Student: The binder covers a mostly helical surface with a hydrophobic patch and several charged side chains, on an Antitoxin SocA-like Panacea domain-containing protein from Alphaproteobacteria.

The target is: MAAWSAEIANEFIRRAAAENRALTQMQLQKLVYIAHGWNLAINGEKLTHDDPQAWDYGPVYRDLWEALRAYGRAPVTREIRNGEYLPGVLDDETAGAPARARLGEDEQAIIDRVYQNYGRFHAFKLSALTHEPDTPWTQVYGEGSGRFHEINPEKIRQYFLDLAARQAA

The starting nanobody is: DVQLQASGGGSVQAGGSLRLSCVASQNIDDSTTLGWYRQVPGSQRERVALIFYNFILYAGSVEGRFTISRDNAKNSIYLQMNNLKPEDSAVYYCRALGSRPYWGQGTQVTVSS

The two are predicted to dock like this:
Amino acid sequence: MAAWSAEIANEFIRRAAAENRALTQMQLQKLVYIAHGWNLAINGEKLTHDDPQAWDYGPVYRDLWEALRAYGRAPVTREIRNGEYLPGVLDDETAGAPARARLGEDEQAIIDRVYQNYGRFHAFKLSALTHEPDTPWTQVYGEGSGRFHEINPEKIRQYFLDLAARQAA
Amino acid sequence: DVQLQASGGGSVQAGGSLRLSCVASQNIDDSTTLGWYRQVPGSQRERVALIFYNFILYAGSVEGRFTISRDNAKNSIYLQMNNLKPEDSAVYYCRALGSRPYWGQGTQVTVSS
């Protein structure tokens, strides 16, 4: 049931578009990461096939970044196409179509809840969950020695389990 | 090595109610995702309801009629099933997600028209 990060980003792009809103790449990176973390905690499985990497300003999905880099800091105005991300180059029949995962109800519910709770925040307000002290990003990034290293899903899952416990207290 | 014992199934006429129970052999807490699933012969198991802390999901076909709940002190989860329909007939399984998924044996629910 896992999907590529670009496919999950499209789920958020569509939800924002339905409300006449557009999201920036930085918002999308954090929303996809947060959805992945909650899916690990609640469903016990990865939401994204690709692992986020520890970049200077937080976790980043490299292939998603490549697909969206032309936007810079501008809002993303359309869904990502199959030919625009690795490994999204599948075959000629789907190359120009929007990248769409076949998600079950459980994954869609995670994405819906994440969009409802986090989808209107600027990226900097989401930063506490992604790259503040004592996050999975911090544990991998260190003082720079872990730059571009993948962030282990088990670290991410444990962080969101701990977050759930703190929010319930 | 969590063992789950489901009970409370049976036969009921359409419009009736049943309450399913599932008892875990080990302590469970809110971080243990708990769920009820059902299966009719020839189909895959489908999620009926899921609970994790205050995060609750229902299948669209049962929303408004079924209620999942948990009692951590009794290591138990429940499914209150109201306004039952023949389409609800299935074997119902409880599931607990610890370090890995654990399943109960199942309990048959049969709803006659």

How do they meet?

Tutor: Numbering runs sequentially along each chain. The binder's CDR2 loop, through F52, Y53, F55 and L57, lies against target residues including I42, A109, L161 and A164. Binder framework residue R47 forms salt bridges with target E105 and D106. All structures and outcomes here are computed predictions, not measurements.

Student: Binder F55 rests on target I42, I110 and R113. Judge the F55Y variant: does binding drop?

Tutor: No, predicted binding climbs, making this the current lead. Tyrosine keeps target I42 and R113 but loses I110. Its ring probably preserves hydrophobic packing while its hydroxyl suits the polar surroundings of the arginine.

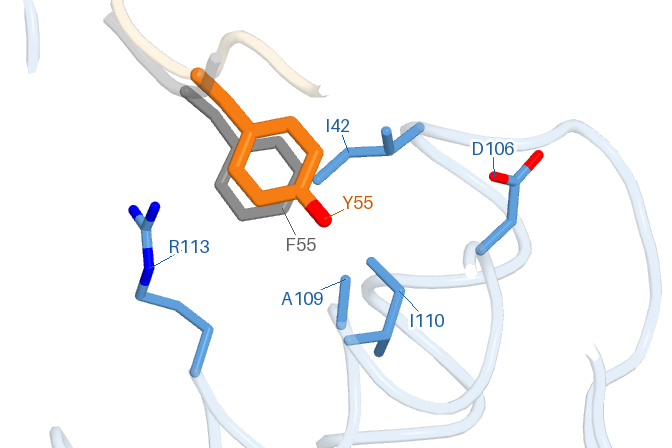
F55Y beside target I42, I110 and R113, with the old side chain gray, the new one orange and target residues blue. Here and below, any dashes link polar atoms that lie close in one sampled model; the text counts only contacts that most of the models share.

Student: Binder L57 contacts target D106 and A109, binder Y58 grazes target E105, and binder L97 meets target N43. What's the verdict on L57V, Y58S and L97I together?

Tutor: Unfavorable: much weaker predicted binding, with no reliable placement on the target. Shortening or rebranching these side chains may loosen packing, but no single mutation can be blamed.

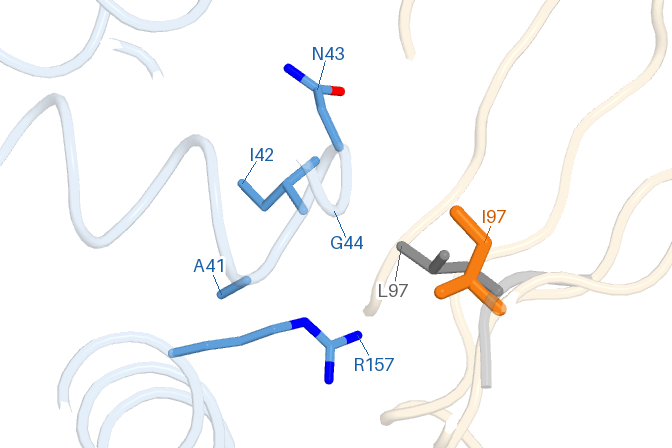
L97I near target I42 and N43, with the variant laid onto the earlier pose.

Student: Binder S99, in CDR3, has no stable target contact. Would S99D hurt?

Tutor: No, the prediction shows no real effect, so the current lead stays. Aspartate finds no steady partner either, which may be why its charge is tolerated.

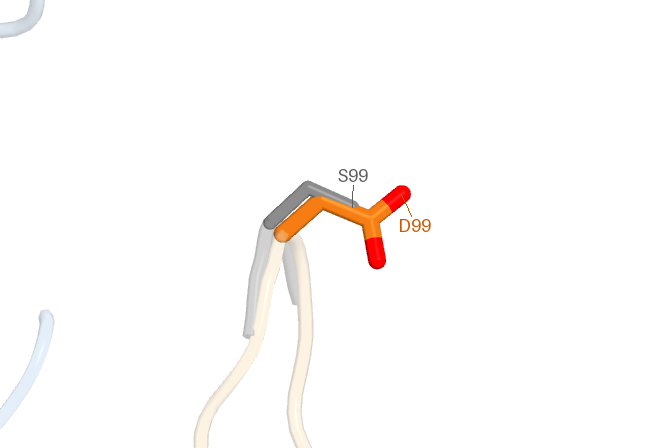
S99D, with no target residue close enough to draw.

Student: Binder S31, in CDR1, just brushes target L161. Does S31Y give the target a stronger partner?

Tutor: No, a weaker one is predicted. The tyrosine makes no lasting contact. Binder T32, R47 and F52 gain packing on target L161, D106 and W38 respectively, while binder L57 loses target D106. The larger residue may shift the fit without anchoring it in this variant.

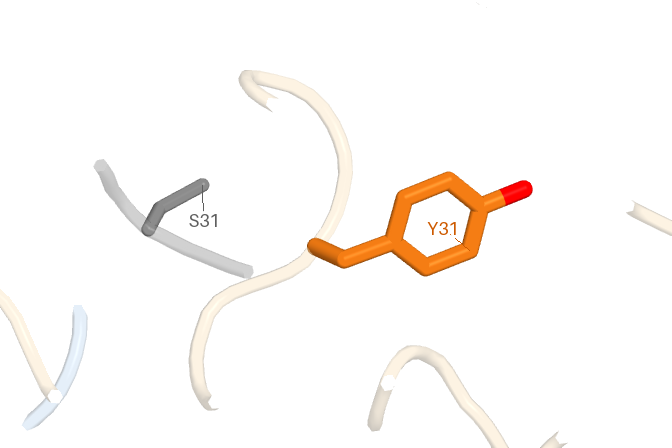
S31Y, with the old binder laid onto the new pose and no target residue close enough to draw.

Student: Binder D29, also in CDR1, has no consistent target contact. Determine whether binding rises after D29P.

Tutor: No, modelled binding falls steeply, and the pose becomes uncertain. Contacts don't explain this. Proline restricts the backbone, perhaps awkwardly in this particular sequence.

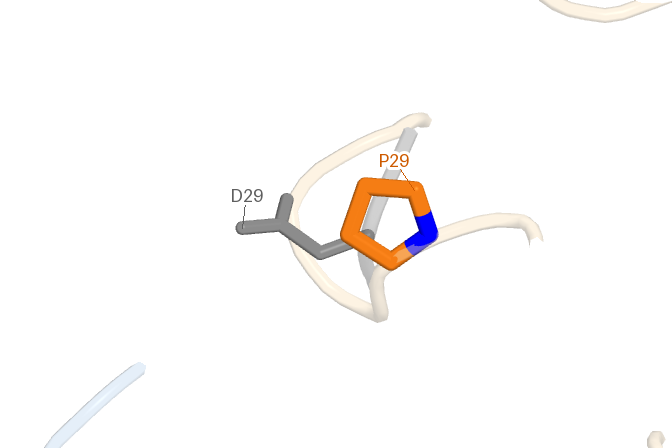
D29P, with no target residue within drawing range.

Student: Binder R100, in CDR3, also lacks a steady target partner. Is my colleague right that R100D binds more poorly than the current lead?

Tutor: Yes, far more poorly in the prediction, with no dependable pose. No lost contact accounts for it, though reversing the charge might disturb the loop or longer-range electrostatics.

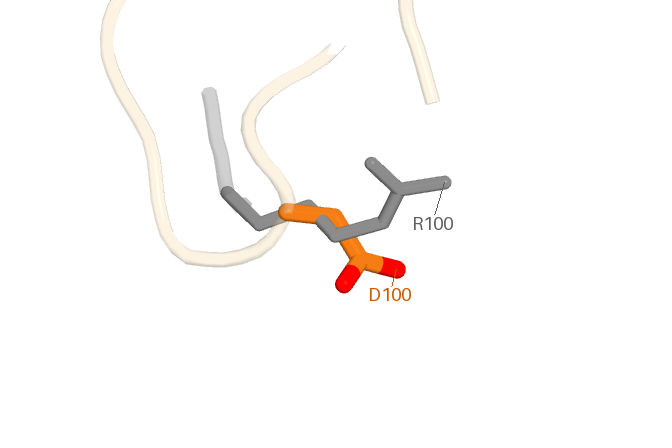
R100D laid onto the earlier pose, with no target residue near enough to show.

Student: Binder Y55 lies against target I42 and R113. Judge Y55D: does binding drop?

Tutor: Yes, predicted binding drops sharply, and no trustworthy pose emerges. Aspartate could in principle pair with the arginine, but it probably cannot replace a ring covering the hydrophobic isoleucine.

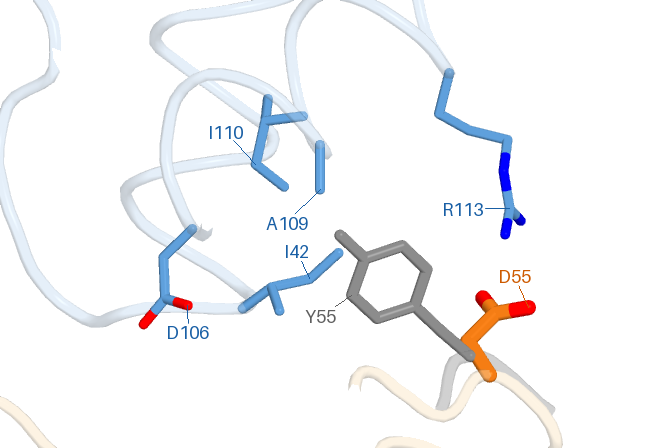
Y55D laid onto the earlier pose, near target I42, D106 and R113.

Student: Binder S31 grazes target L161, while binder N54 and S99 hold no steady contacts. What's the verdict on S31Y, N54W and S99D together?

Tutor: Indifferent: no real change in predicted binding, so the current lead still carries only F55Y. Binder W54 reaches target A164, Q167 and A168, while binder Y31 and D99 stay unengaged. Binder T32 and F52 gain target L161 and A41 respectively. The tryptophan's packing may offset a cost from the tyrosine.

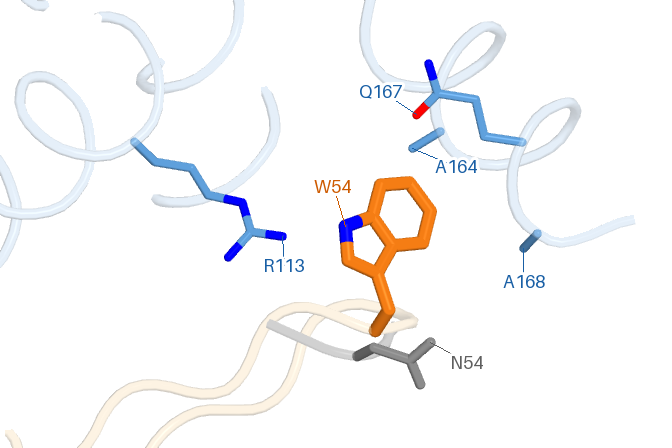
N54W beside target R113, A164, Q167 and A168.

Student: Binder D29 and N54 lack stable contacts, and binder S31 only skims target L161. Does combining D29P, S31Y and N54W make a stronger partner?

Tutor: Yes, a stronger one is predicted, and all three join F55Y in the current lead. Binder Y31 now settles on target L161, and binder W54 meets target W38 as well as A164, Q167 and A168. Binder P29 has no steady contact but may shape CDR1 so the tyrosine can engage. D29P and S31Y each hurt alone, so their effects appear to depend on context.

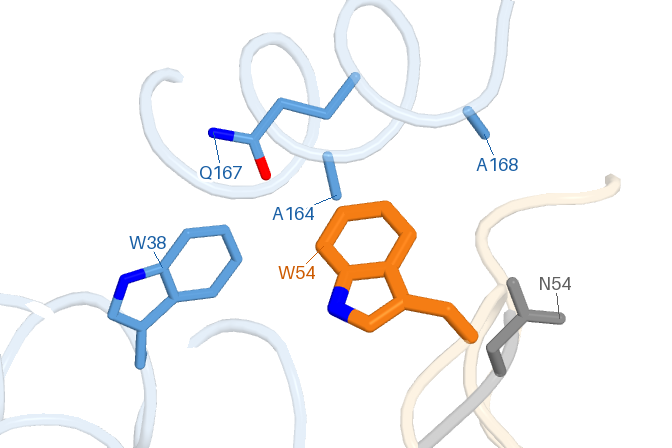
N54W beside target W38, A164, Q167 and A168.

Student: Binder L50 lightly touches target N43 and D106, binder Y55 covers target I42 and R113, and binder G98 grazes target R157. Would L50Y, Y55F and G98T hurt?

Tutor: Yes, they're predicted to hurt badly. Yet binder Y50 contacts target I42 and D106 and hydrogen-bonds to N43. Binder F55 adds target A109 and I110, binder T98 makes a backbone hydrogen bond to target R157, and binder R47 gains packing against target D106. These gains don't explain the loss, although undoing F55Y may contribute.

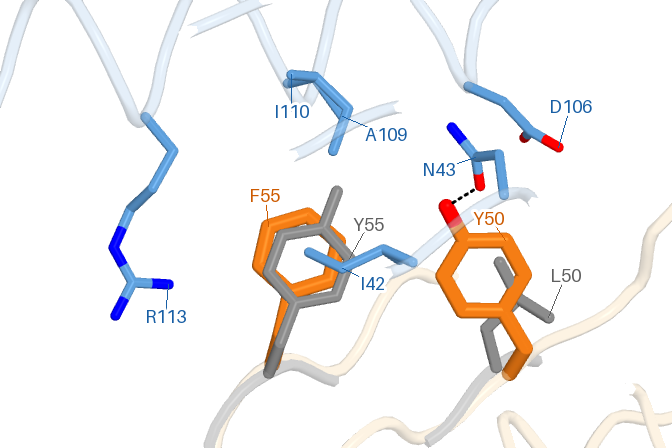
Y55F and L50Y among target I42, N43, D106, A109, I110 and R113.

Student: Binder Y53 lies on target A164, A165 and A168, binder W54 on target W38, A164, Q167 and A168, and binder Y55 on target I42 and R113. Does binding rise after Y53M, W54L and Y55W?

Tutor: No, computed binding falls a long way, leaving no reliable pose. Removing two rings and enlarging the third probably spoils the fit of CDR2, though their separate effects are unresolved.

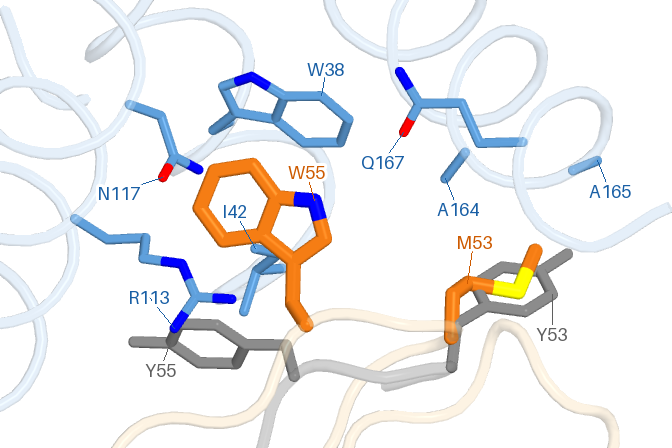
Y55W and Y53M near target W38, I42, R113, A164 and A165.

Student: Binder T33 hydrogen-bonds to the backbone of target I42. Binder F52 contacts target I42, L161 and A164, and binder Y53 covers target A164, A165 and A168. My colleague expects T33K, F52L and Y53L together to bind more poorly. Is that so?

Tutor: Yes, predicted binding is far poorer, and the placement is uncertain. Lysine may be too long to preserve the hydrogen bond, and leucines offer less flat surface than rings.

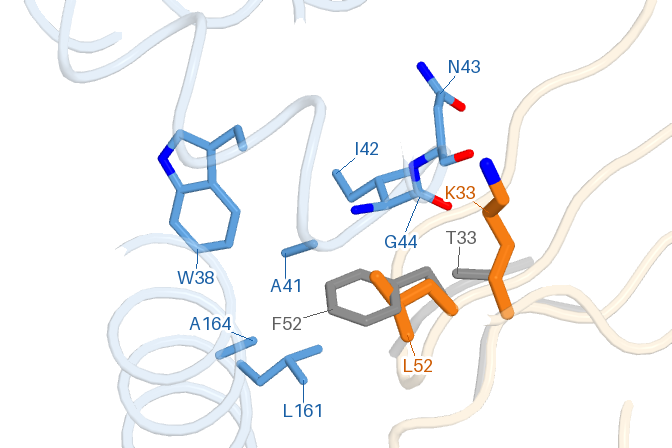
F52L and T33K laid onto the earlier pose, near target I42, L161 and A164.

Student: Binder Y31 touches target L161, binder T33 bonds to target I42's backbone, and binder Y53 covers those same alanines. Judge Y31N, T33F and Y53I: does binding drop?

Tutor: Yes, it's expected to drop greatly, with no convincing pose. Phenylalanine lacks threonine's hydroxyl, and both tyrosine rings are gone. Any of these losses could matter.

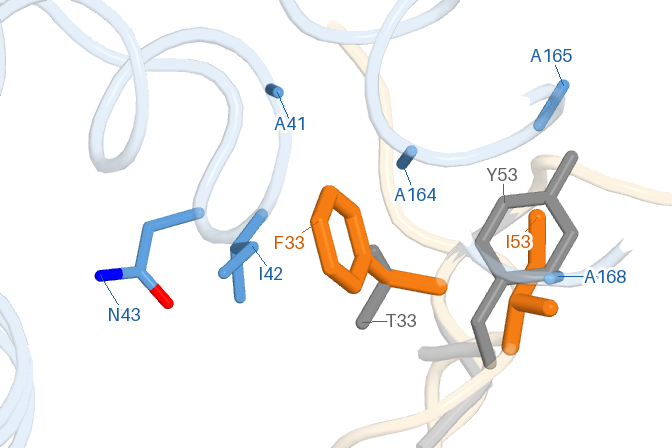
T33F and Y53I laid onto the earlier pose, near target I42, A164, A165 and A168.

Student: Binder F52 sits against target I42, L161 and A164, binder I56 makes a backbone hydrogen bond to target R113, and binder L97 meets target N43. What's the verdict on F52M, I56Y and L97I?

Tutor: Unfavorable: much weaker modelled binding, without a settled pose. Flexible methionine may fill the hydrophobic patch less well than a ring, but the other mutations could equally be responsible.

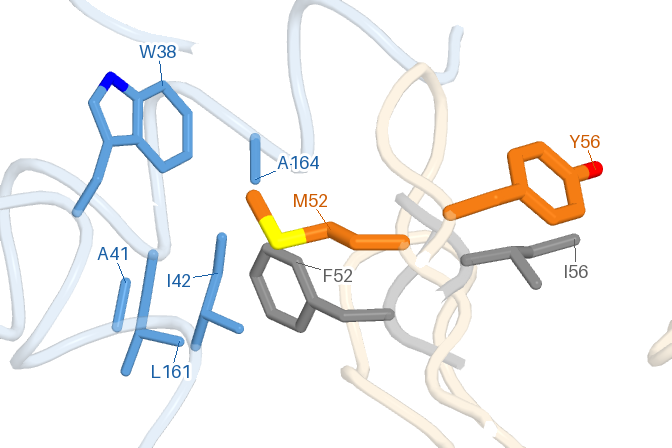
F52M and I56Y with target W38, A41, I42, L161 and A164.

Student: Binder W54 spans target W38, A164, Q167 and A168. Would W54L alone hurt?

Tutor: Yes, it's predicted to hurt severely, and the binder has no clear placement. This isolates position 54 and suggests that hydrophobicity alone is insufficient there. Leucine probably lacks the reach and broad face of tryptophan.

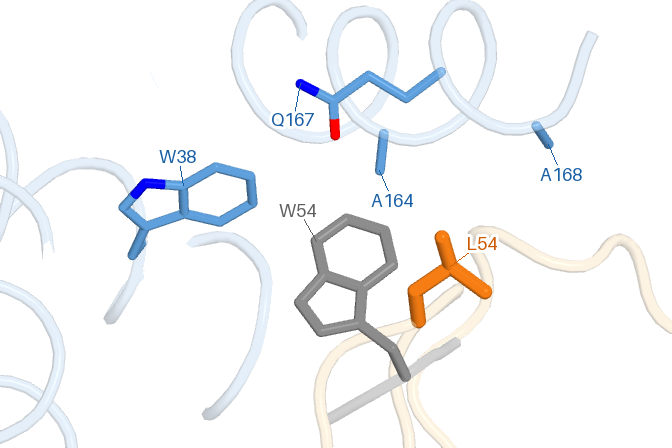
W54L beside target W38, A164, Q167 and A168.

Student: Which design is best overall?

Tutor: The one carrying D29P, S31Y, N54W and F55Y. It has a confidently modelled interface and is predicted to bind far better than the start.

Its sequence is: DVQLQASGGGSVQAGGSLRLSCVASQNIPDYTTLGWYRQVPGSQRERVALIFYWYILYAGSVEGRFTISRDNAKNSIYLQMNNLKPEDSAVYYCRALGSRPYWGQGTQVTVSS

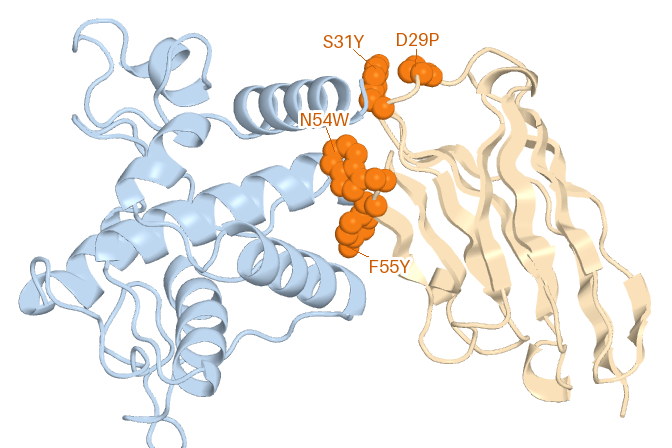
The whole final complex, with the target pale blue, the binder pale orange and side chains that differ from the start as orange spheres.

Student: What does this target want from a binder?

Tutor: The predictions favor an aromatic CDR2: binder F52 on target I42, L161 and A164, binder Y53 over the target's helical alanines, binder W54 reaching target W38, and binder Y55 against target I42 and R113. Single mutations support positions 54 and 55 most directly. Binder Y31 on target L161 is favored in company with binder P29 and W54.

Around these, the best design keeps the hydrogen bonds of binder T33 and I56, the salt bridges of binder R47, and the packing of binder L57 and L97. In the binder, the predictions argue against trading the CDR2 rings for aliphatic or acidic side chains, reversing the charge at 100, or introducing P29 or Y31 alone. Extra contacts by themselves do not guarantee better predicted binding.